The binder covered a largely helical surface of a winged helix-turn-helix transcriptional regulator. This surface combined loop residues near the target's N terminus, an early helix carrying both charged and nonpolar side chains, and a later helix whose hydrophobic face was bordered by basic residues. The starting design, a 93-residue minibinder, met it with its first and fourth helices.

Target sequence: MKKIKYGAFCELYGKSLRNRALEYVLELNRLDFAVGDLAREIGISRPKAYQIIGELEKEELVRKSRIVGGTQLYVLNETDGRVKILRKAFRECLKSVMEYHEAGKIALSA

Starting binder sequence: SDQLDYYGDRVHLILEKKLALESDPEVRRLYRDLIRANARVVRVYNDPDSSDAERRRALREFQEAHQALVNGAGPDPDFDLIIAPFVFVVQQN

Backbone model:
Amino acid sequence: MKKIKYGAFCELYGKSLRNRALEYVLELNRLDFAVGDLAREIGISRPKAYQIIGELEKEELVRKSRIVGGTQLYVLNETDGRVKILRKAFRECLKSVMEYHEAGKIALSA
Amino acid sequence: SDQLDYYGDRVHLILEKKLALESDPEVRRLYRDLIRANARVVRVYNDPDSSDAERRRALREFQEAHQALVNGAGPDPDFDLIIAPFVFVVQQN
């Protein structure tokens, strides 16, 4: 059985497959991706990945970027206001990882 | 640990995508060097038999490869945001 790994964004906002897919897209930032690659990398089925990315596209959180070898690629829709909010939240989630480690390190070094 | 594996995998994923888009042979070499250094950090820190010296060397070589990439390709603040939690998690192990 494949184990799905969740990052700091999913730890805060919920360990749903939709949130894990959003986390993957946010991690890539301006880099585009194929839906099949997303499915493989986060450990979900291709039909589920297409369903989620289709929903995110309909919501305008991701957009089509380019076609490579007959495969449609997608990317974070950077101009969307909700995407801007999600990017800020994602950055803060990553910073909190370092803050928790720094707090523990400070206690030991004192 | 799960956090070490997670952030190591994220650094690896992003490096492979950046390498795939890069045409400059020297910058491609810097990406490949960092990919190898990243894999070594993950392997060494997950191996309970690795010495402290081996661990320190693996992390030092990763940070040196990262700096070489910055010097050769310029800084990338978005990527550095992914690297930072990886390095911090590594240092906690």

All structures and outcomes were computed rather than measured, so every effect on binding is a prediction. Each candidate carried one binder mutation and was compared with the current lead, the best design up to that point.

## Candidate 1: p.Glu61Lys

The p.Glu61Lys candidate was predicted to roughly match the starting design. Binder position 61, in helix 3, made no persistent contact with the target as either glutamate or lysine, which probably explains why a charge reversal was tolerated. Elsewhere, binder Leu13 lost contact with target Glu41 and binder Pro85 with target Val97, at no evident cost. The starting design remained the current lead.

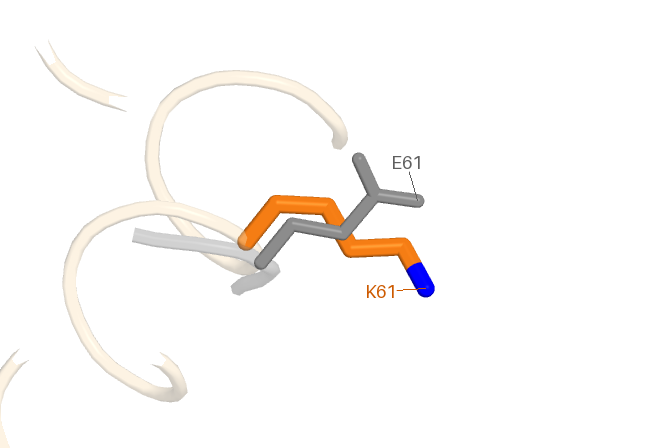
Close-up of p.Glu61Lys, with the old side chain gray and the new one orange; target residues, blue in the close-ups, were too distant to be drawn here. Throughout, dashed lines are the polar contacts of just the one model drawn; the discussion ignores those that don't recur across predictions.

## Candidate 2: p.Asp2Gln

The modeled complex suggested that p.Asp2Gln did not appreciably change binding. Neither side chain engaged the target consistently from this position at the start of binder helix 1, so the negative charge appeared dispensable. The mutation was not kept.

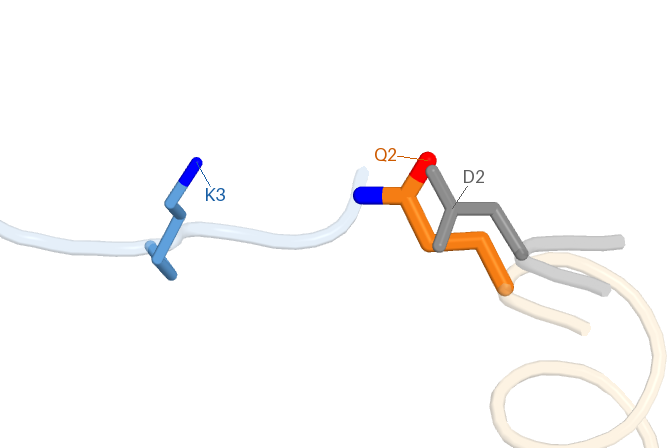
The p.Asp2Gln mutation beside target Lys3.

## Candidate 3: p.Pro85Trp

Relative to the current lead, p.Pro85Trp was predicted to favor complex formation. In binder helix 4, proline had touched only target Val97, whereas tryptophan lay against target Ala8, Leu94, Val97 and Met98. Binder Tyr6 also gained a hydrogen bond to target Glu23, and binder Tyr7 one to the backbone of target Ala8, although binder Ala84 and Phe88 lost some packing. Wider coverage of the nonpolar patch may have helped, as may the removal of proline, which cannot donate a helical backbone hydrogen bond. This candidate became the current lead.

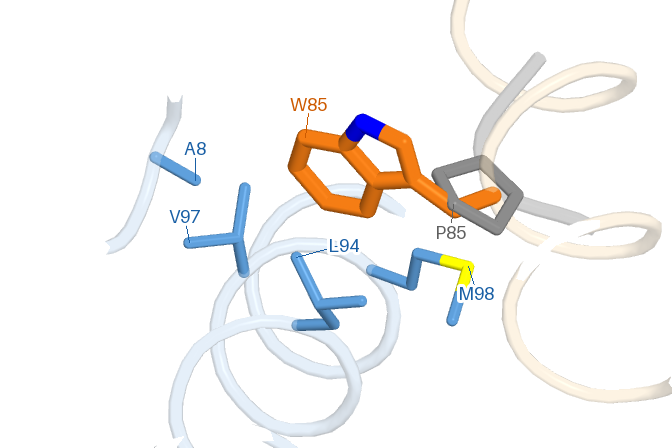
The p.Pro85Trp mutation with target Ala8, Leu94, Val97 and Met98.

## Candidate 4: p.Ala84Val

For predicted binding, p.Ala84Val was inconsequential. Valine in binder helix 4 rested against target Met98, which alanine had only grazed, and binder Ile82 gained contact with target Glu27. The added packing brought no clear advantage, and alanine was retained.

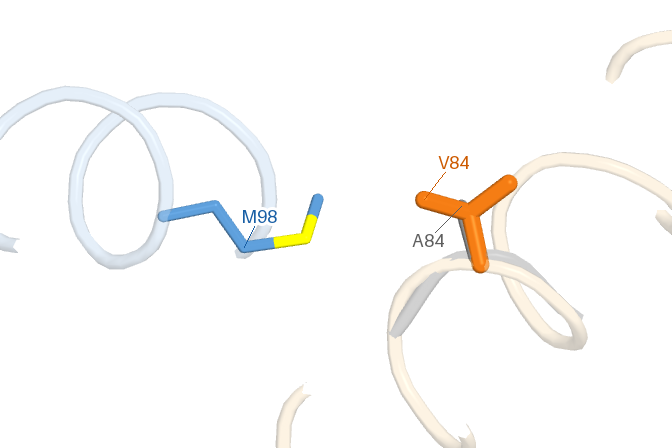
The p.Ala84Val mutation beside target Met98.

## Candidate 5: p.Ile14Thr

In the p.Ile14Thr variant, the binder's modeled hold on the target was weaker. Isoleucine in binder helix 1 had lightly touched target Glu27, Leu28 and Leu31, while threonine packed against Leu31 alone. Binder Tyr6 lost its contacts with target Lys5 and Gly7 and its hydrogen bond to target Glu23. New polar interactions, from binder Asp2 to target Lys5 and binder Tyr7 to target Glu27, did not compensate. The smaller, more polar side chain may have altered how the helix was seated. The mutation was discarded.

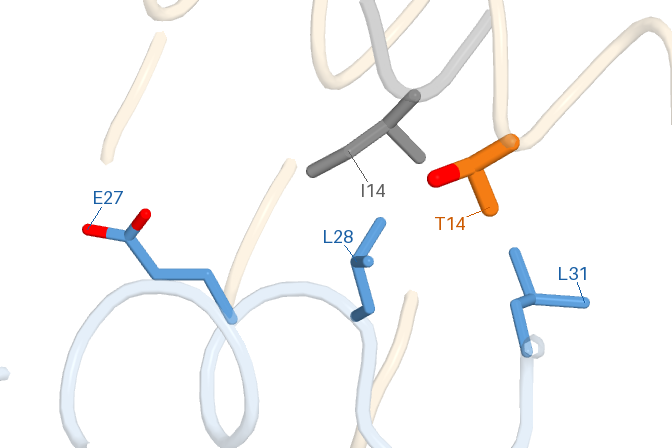
The p.Ile14Thr mutation with target Glu27, Leu28 and Leu31.

## Candidate 6: p.Arg10Ala

The p.Arg10Ala candidate was predicted to outperform the current lead by a wide margin. Arginine in binder helix 1 had formed salt bridges with target Glu27 and Glu41, but had also placed its positive charge near target Arg20. Alanine kept only a glancing contact with Glu27. Binder Ile82 now packed against that glutamate, while binder Gln92 lost contact with target His101. Relief of charge repulsion or crowding plausibly outweighed the lost salt bridges. This candidate, carrying Ala10 and Trp85, became the current lead.

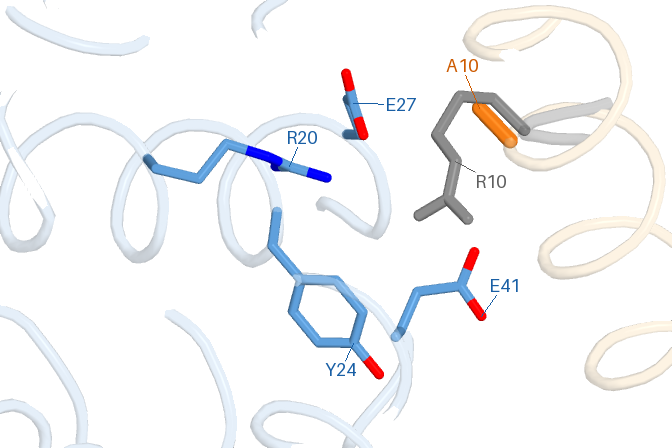
The p.Arg10Ala mutation with target Arg20, Tyr24, Glu27 and Glu41.

## Candidate 7: p.Ile14Ala

The modeled complex suggested that p.Ile14Ala greatly loosened binding. Of isoleucine's light contacts with target Glu27, Leu28 and Leu31, alanine preserved only the last. Binder Asp2, Tyr6 and Tyr7 each lost a contact with the target's N-terminal segment, although binder Gln92 regained target His101. Together with the threonine result, this implied that nonpolar bulk at position 14 supported the placement of helix 1 despite little direct contact. Isoleucine was retained.

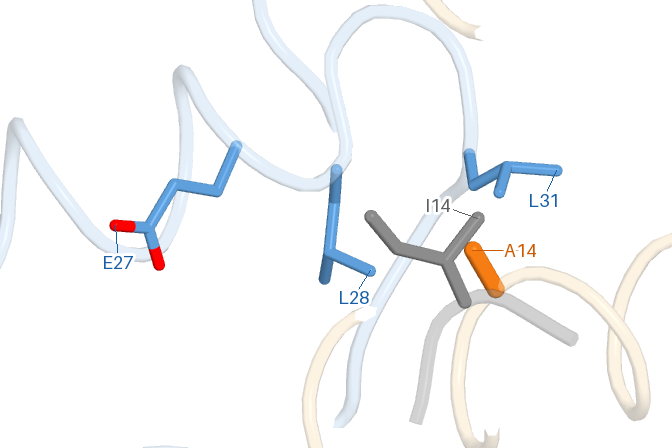
The p.Ile14Ala mutation with target Glu27, Leu28 and Leu31.

## Candidate 8: p.Ile82Leu

Relative to the current lead, p.Ile82Leu seemed to leave predicted complex formation unaffected. Isoleucine in binder helix 4 had packed against target Glu27 and Phe90, whereas leucine only brushed target Glu27 and Leu94. A salt bridge from binder Asp2 to target Lys3 was also lost. A nonpolar side chain of equal size apparently sufficed, but the mutation was not adopted.

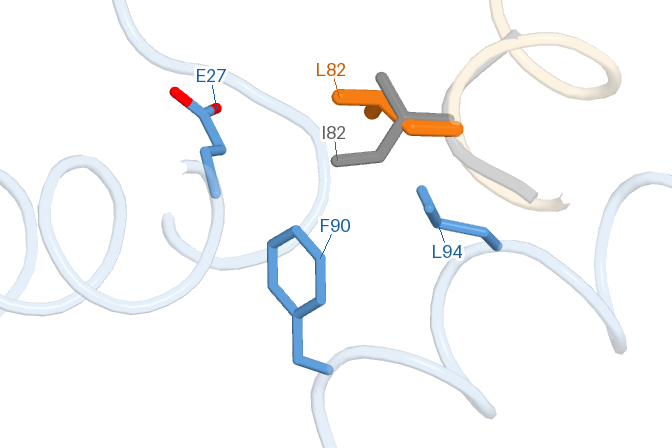
The p.Ile82Leu mutation with target Glu27, Phe90 and Leu94.

## Candidate 9: p.Asp9Gln

For computed binding, p.Asp9Gln made little difference. Aspartate in binder helix 1 had no lasting target contact, while glutamine lay against target Glu41 and hydrogen-bonded to it. Binder Gln92 also gained a hydrogen bond to target His101. Such bonds replace bonds to water, which may explain the lack of net benefit. The current lead was unchanged.

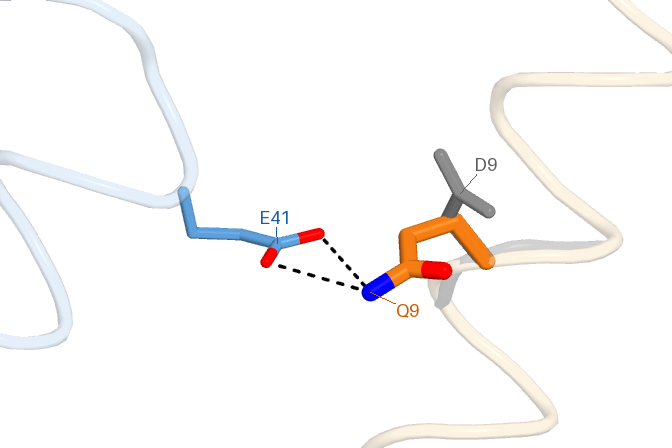
The p.Asp9Gln mutation beside target Glu41.

## Candidate 10: p.Leu13Val

In the p.Leu13Val variant, the binder's predicted hold was about the same. Leucine in binder helix 1 had rested on target Tyr24, Leu28 and Glu41, but the shorter valine only just reached the latter two. The salt bridge from binder Asp2 to target Lys3 again disappeared. The contacts did not explain why these losses were tolerated. Leucine stayed in the current lead.

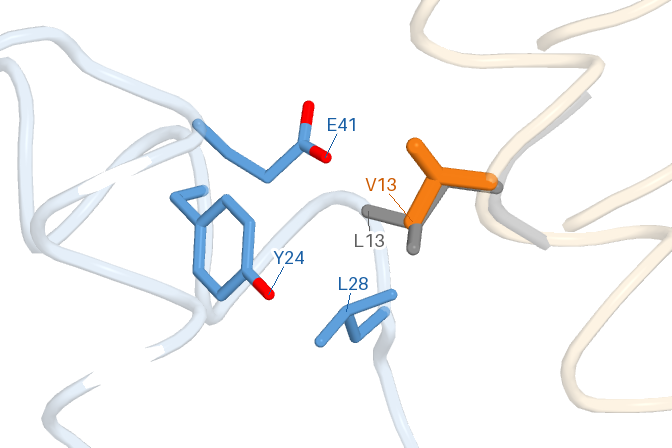
The p.Leu13Val mutation with target Tyr24, Leu28 and Glu41.

## Candidate 11: p.Asp2Trp

The p.Asp2Trp candidate was predicted to underperform the current lead. Tryptophan exchanged the salt bridge with target Lys3 for packing against target Lys5 and Tyr6. Binder Gln3 lost its hydrogen bond to the backbone of target Tyr6, and binder Tyr7 its contact with target Gly7, while binder Gln92 regained target His101. Because glutamine had been tolerated here and the salt bridge had been lost harmlessly before, the likelier cause was a bulky ring disturbing the start of helix 1. The mutation was discarded.

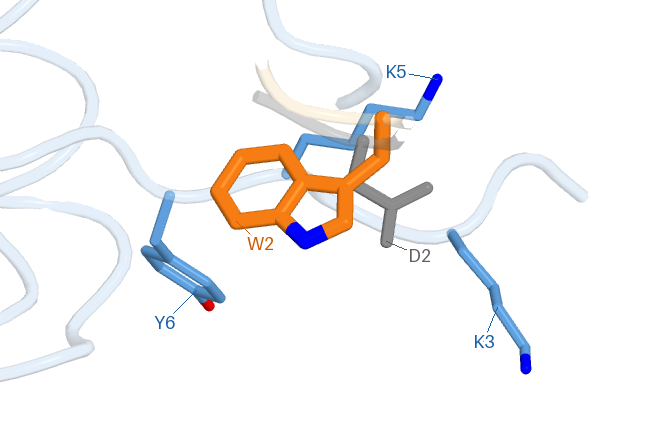
The p.Asp2Trp mutation with target Lys3, Lys5 and Tyr6.

## Candidate 12: p.Trp85Asn

The modeled complex suggested that p.Trp85Asn left binding essentially unchanged. Asparagine kept contact with target Leu94 but gave up target Ala8, Val97 and Met98. Binder Tyr7 traded target Gly7 for Leu94, and binder Asp5 met target Lys5, possibly offsetting the loss. The result hinted that tryptophan's earlier advantage owed something to the removal of proline and could not be assigned to size alone. Tryptophan remained in the current lead.

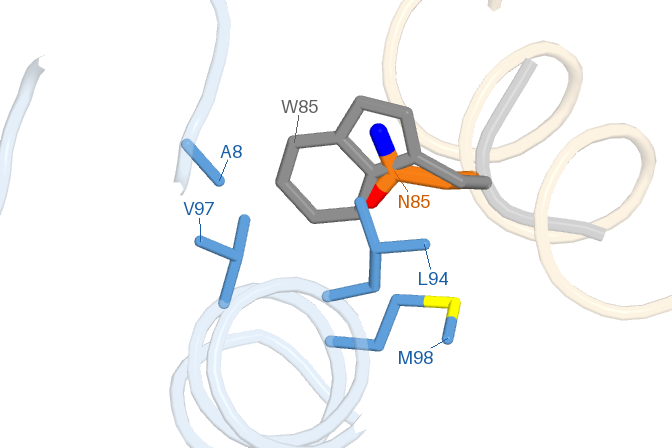
The p.Trp85Asn mutation with target Ala8, Leu94, Val97 and Met98.

## Candidate 13: p.Trp85Phe

Relative to the current lead, p.Trp85Phe was predicted to promote complex formation. Phenylalanine contacted target Ala8, Leu94, Val97 and Met98 just as tryptophan had, and binder Gln92 recovered its packing and hydrogen bond with target His101. The smaller, wholly nonpolar ring may have fitted more easily than tryptophan while covering more of the patch than asparagine, although its own contacts did not reveal the difference between the two rings. This candidate became the current lead.

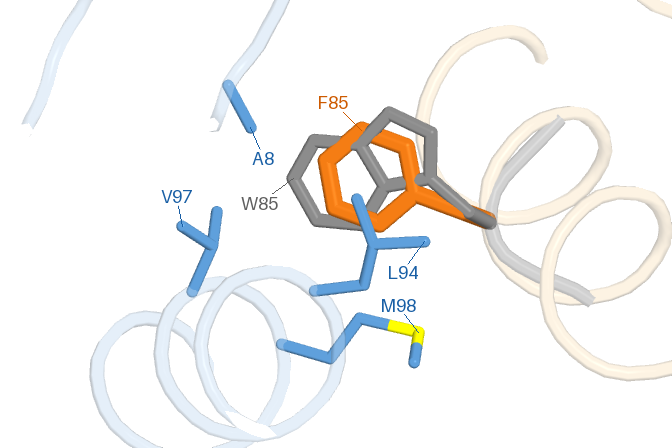
The p.Trp85Phe mutation with target Ala8, Leu94, Val97 and Met98.

## Candidate 14: p.Phe88Met

For predicted binding, p.Phe88Met was neutral. Both side chains reached from binder helix 4 to target Val97, Met98 and His101, suggesting that a flexible nonpolar chain could stand in for the ring. Phenylalanine was retained.

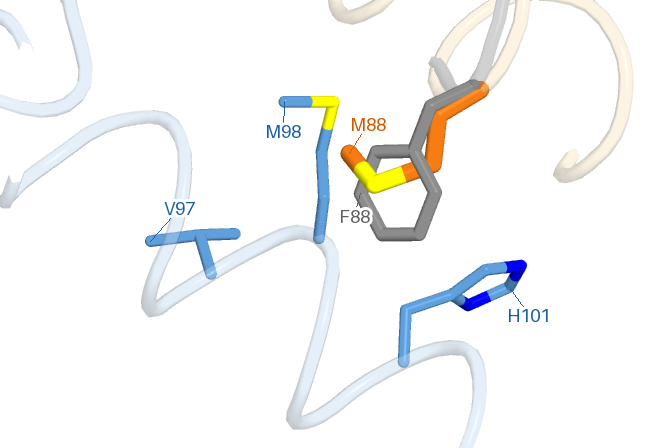
The p.Phe88Met mutation with target Val97, Met98 and His101.

## Candidate 15: p.Gln3Ser

In the p.Gln3Ser variant, the binder's computed hold was essentially unchanged. Glutamine in binder helix 1 had hydrogen-bonded to the backbone of target Tyr6, whereas serine found no stable partner on the target. Binder Phe85 also lost contact with target Ala8. Neither interaction appeared essential, and the mutation was not kept.

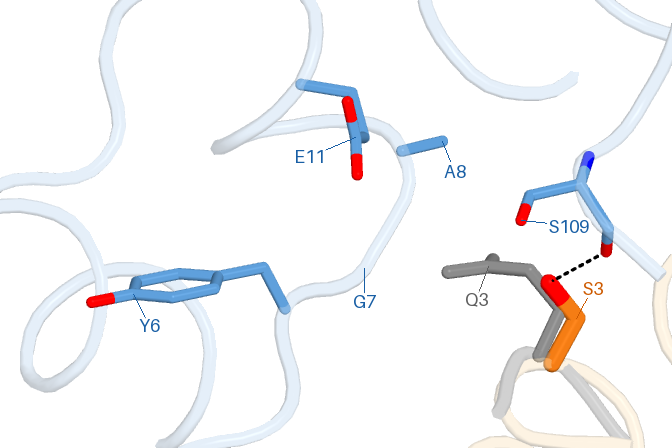
The p.Gln3Ser mutation with target Tyr6, Gly7, Ala8, Glu11 and Ser109.

## Candidate 16: p.Asp5Glu

The p.Asp5Glu candidate was predicted to be on a par with the current lead. Glutamate in binder helix 1 preserved aspartate's packing against target Lys5 and added a salt bridge to it. The cost of desolvating and ordering two flexible side chains may have canceled that attraction. Aspartate was retained.

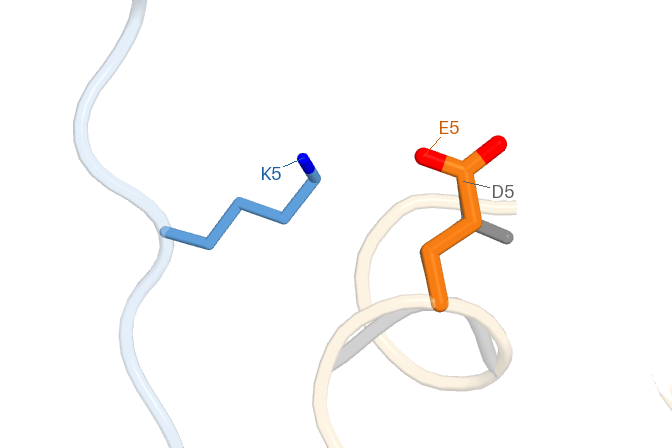
The p.Asp5Glu mutation beside target Lys5.

## Final design and target preferences

The best design overall was candidate 13, which differed from the start by p.Arg10Ala and p.Pro85Phe. It was predicted to be far better than the starting design, and its interface was modeled with confidence.

Final binder sequence: SDQLDYYGDAVHLILEKKLALESDPEVRRLYRDLIRANARVVRVYNDPDSSDAERRRALREFQEAHQALVNGAGPDPDFDLIIAFFVFVVQQN

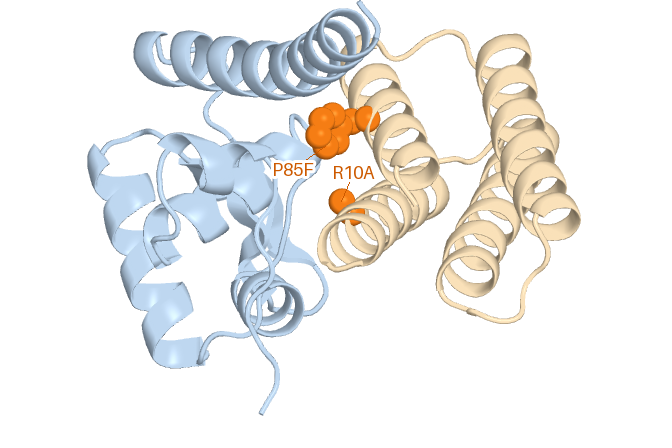
The whole final complex, with the target pale blue, the binder pale orange and the side chains changed by p.Arg10Ala and p.Pro85Phe as orange spheres.

Two binder helices carried the modeled interface. In helix 1, Tyr6 hydrogen-bonded to target Arg20, Glu23 and Glu27, Tyr7 and Lys17 bonded to the target backbone, and Leu13, Lys17 and Lys18 together covered target Tyr24, Leu28 and Leu31. In helix 4, Asp78 paired with target Arg87 and Arg91, while Leu81, Ile82, Phe85, Phe88 and Gln92 followed the target helix from Phe90 to His101. Of these binder positions, only 13, 82, 85 and 88 were varied, so the roles of the others rested on contacts alone.

The predictions favored a binder with a small, uncharged residue at position 10, a bulky aliphatic one at 14 and phenylalanine at 85, with room for similar nonpolar side chains at 13, 82, 84 and 88. They disfavored arginine at 10 near target Arg20, smaller residues at 14, proline at 85 and tryptophan at 2, and they gave no clear reward for extra polar contacts from positions 5 and 9.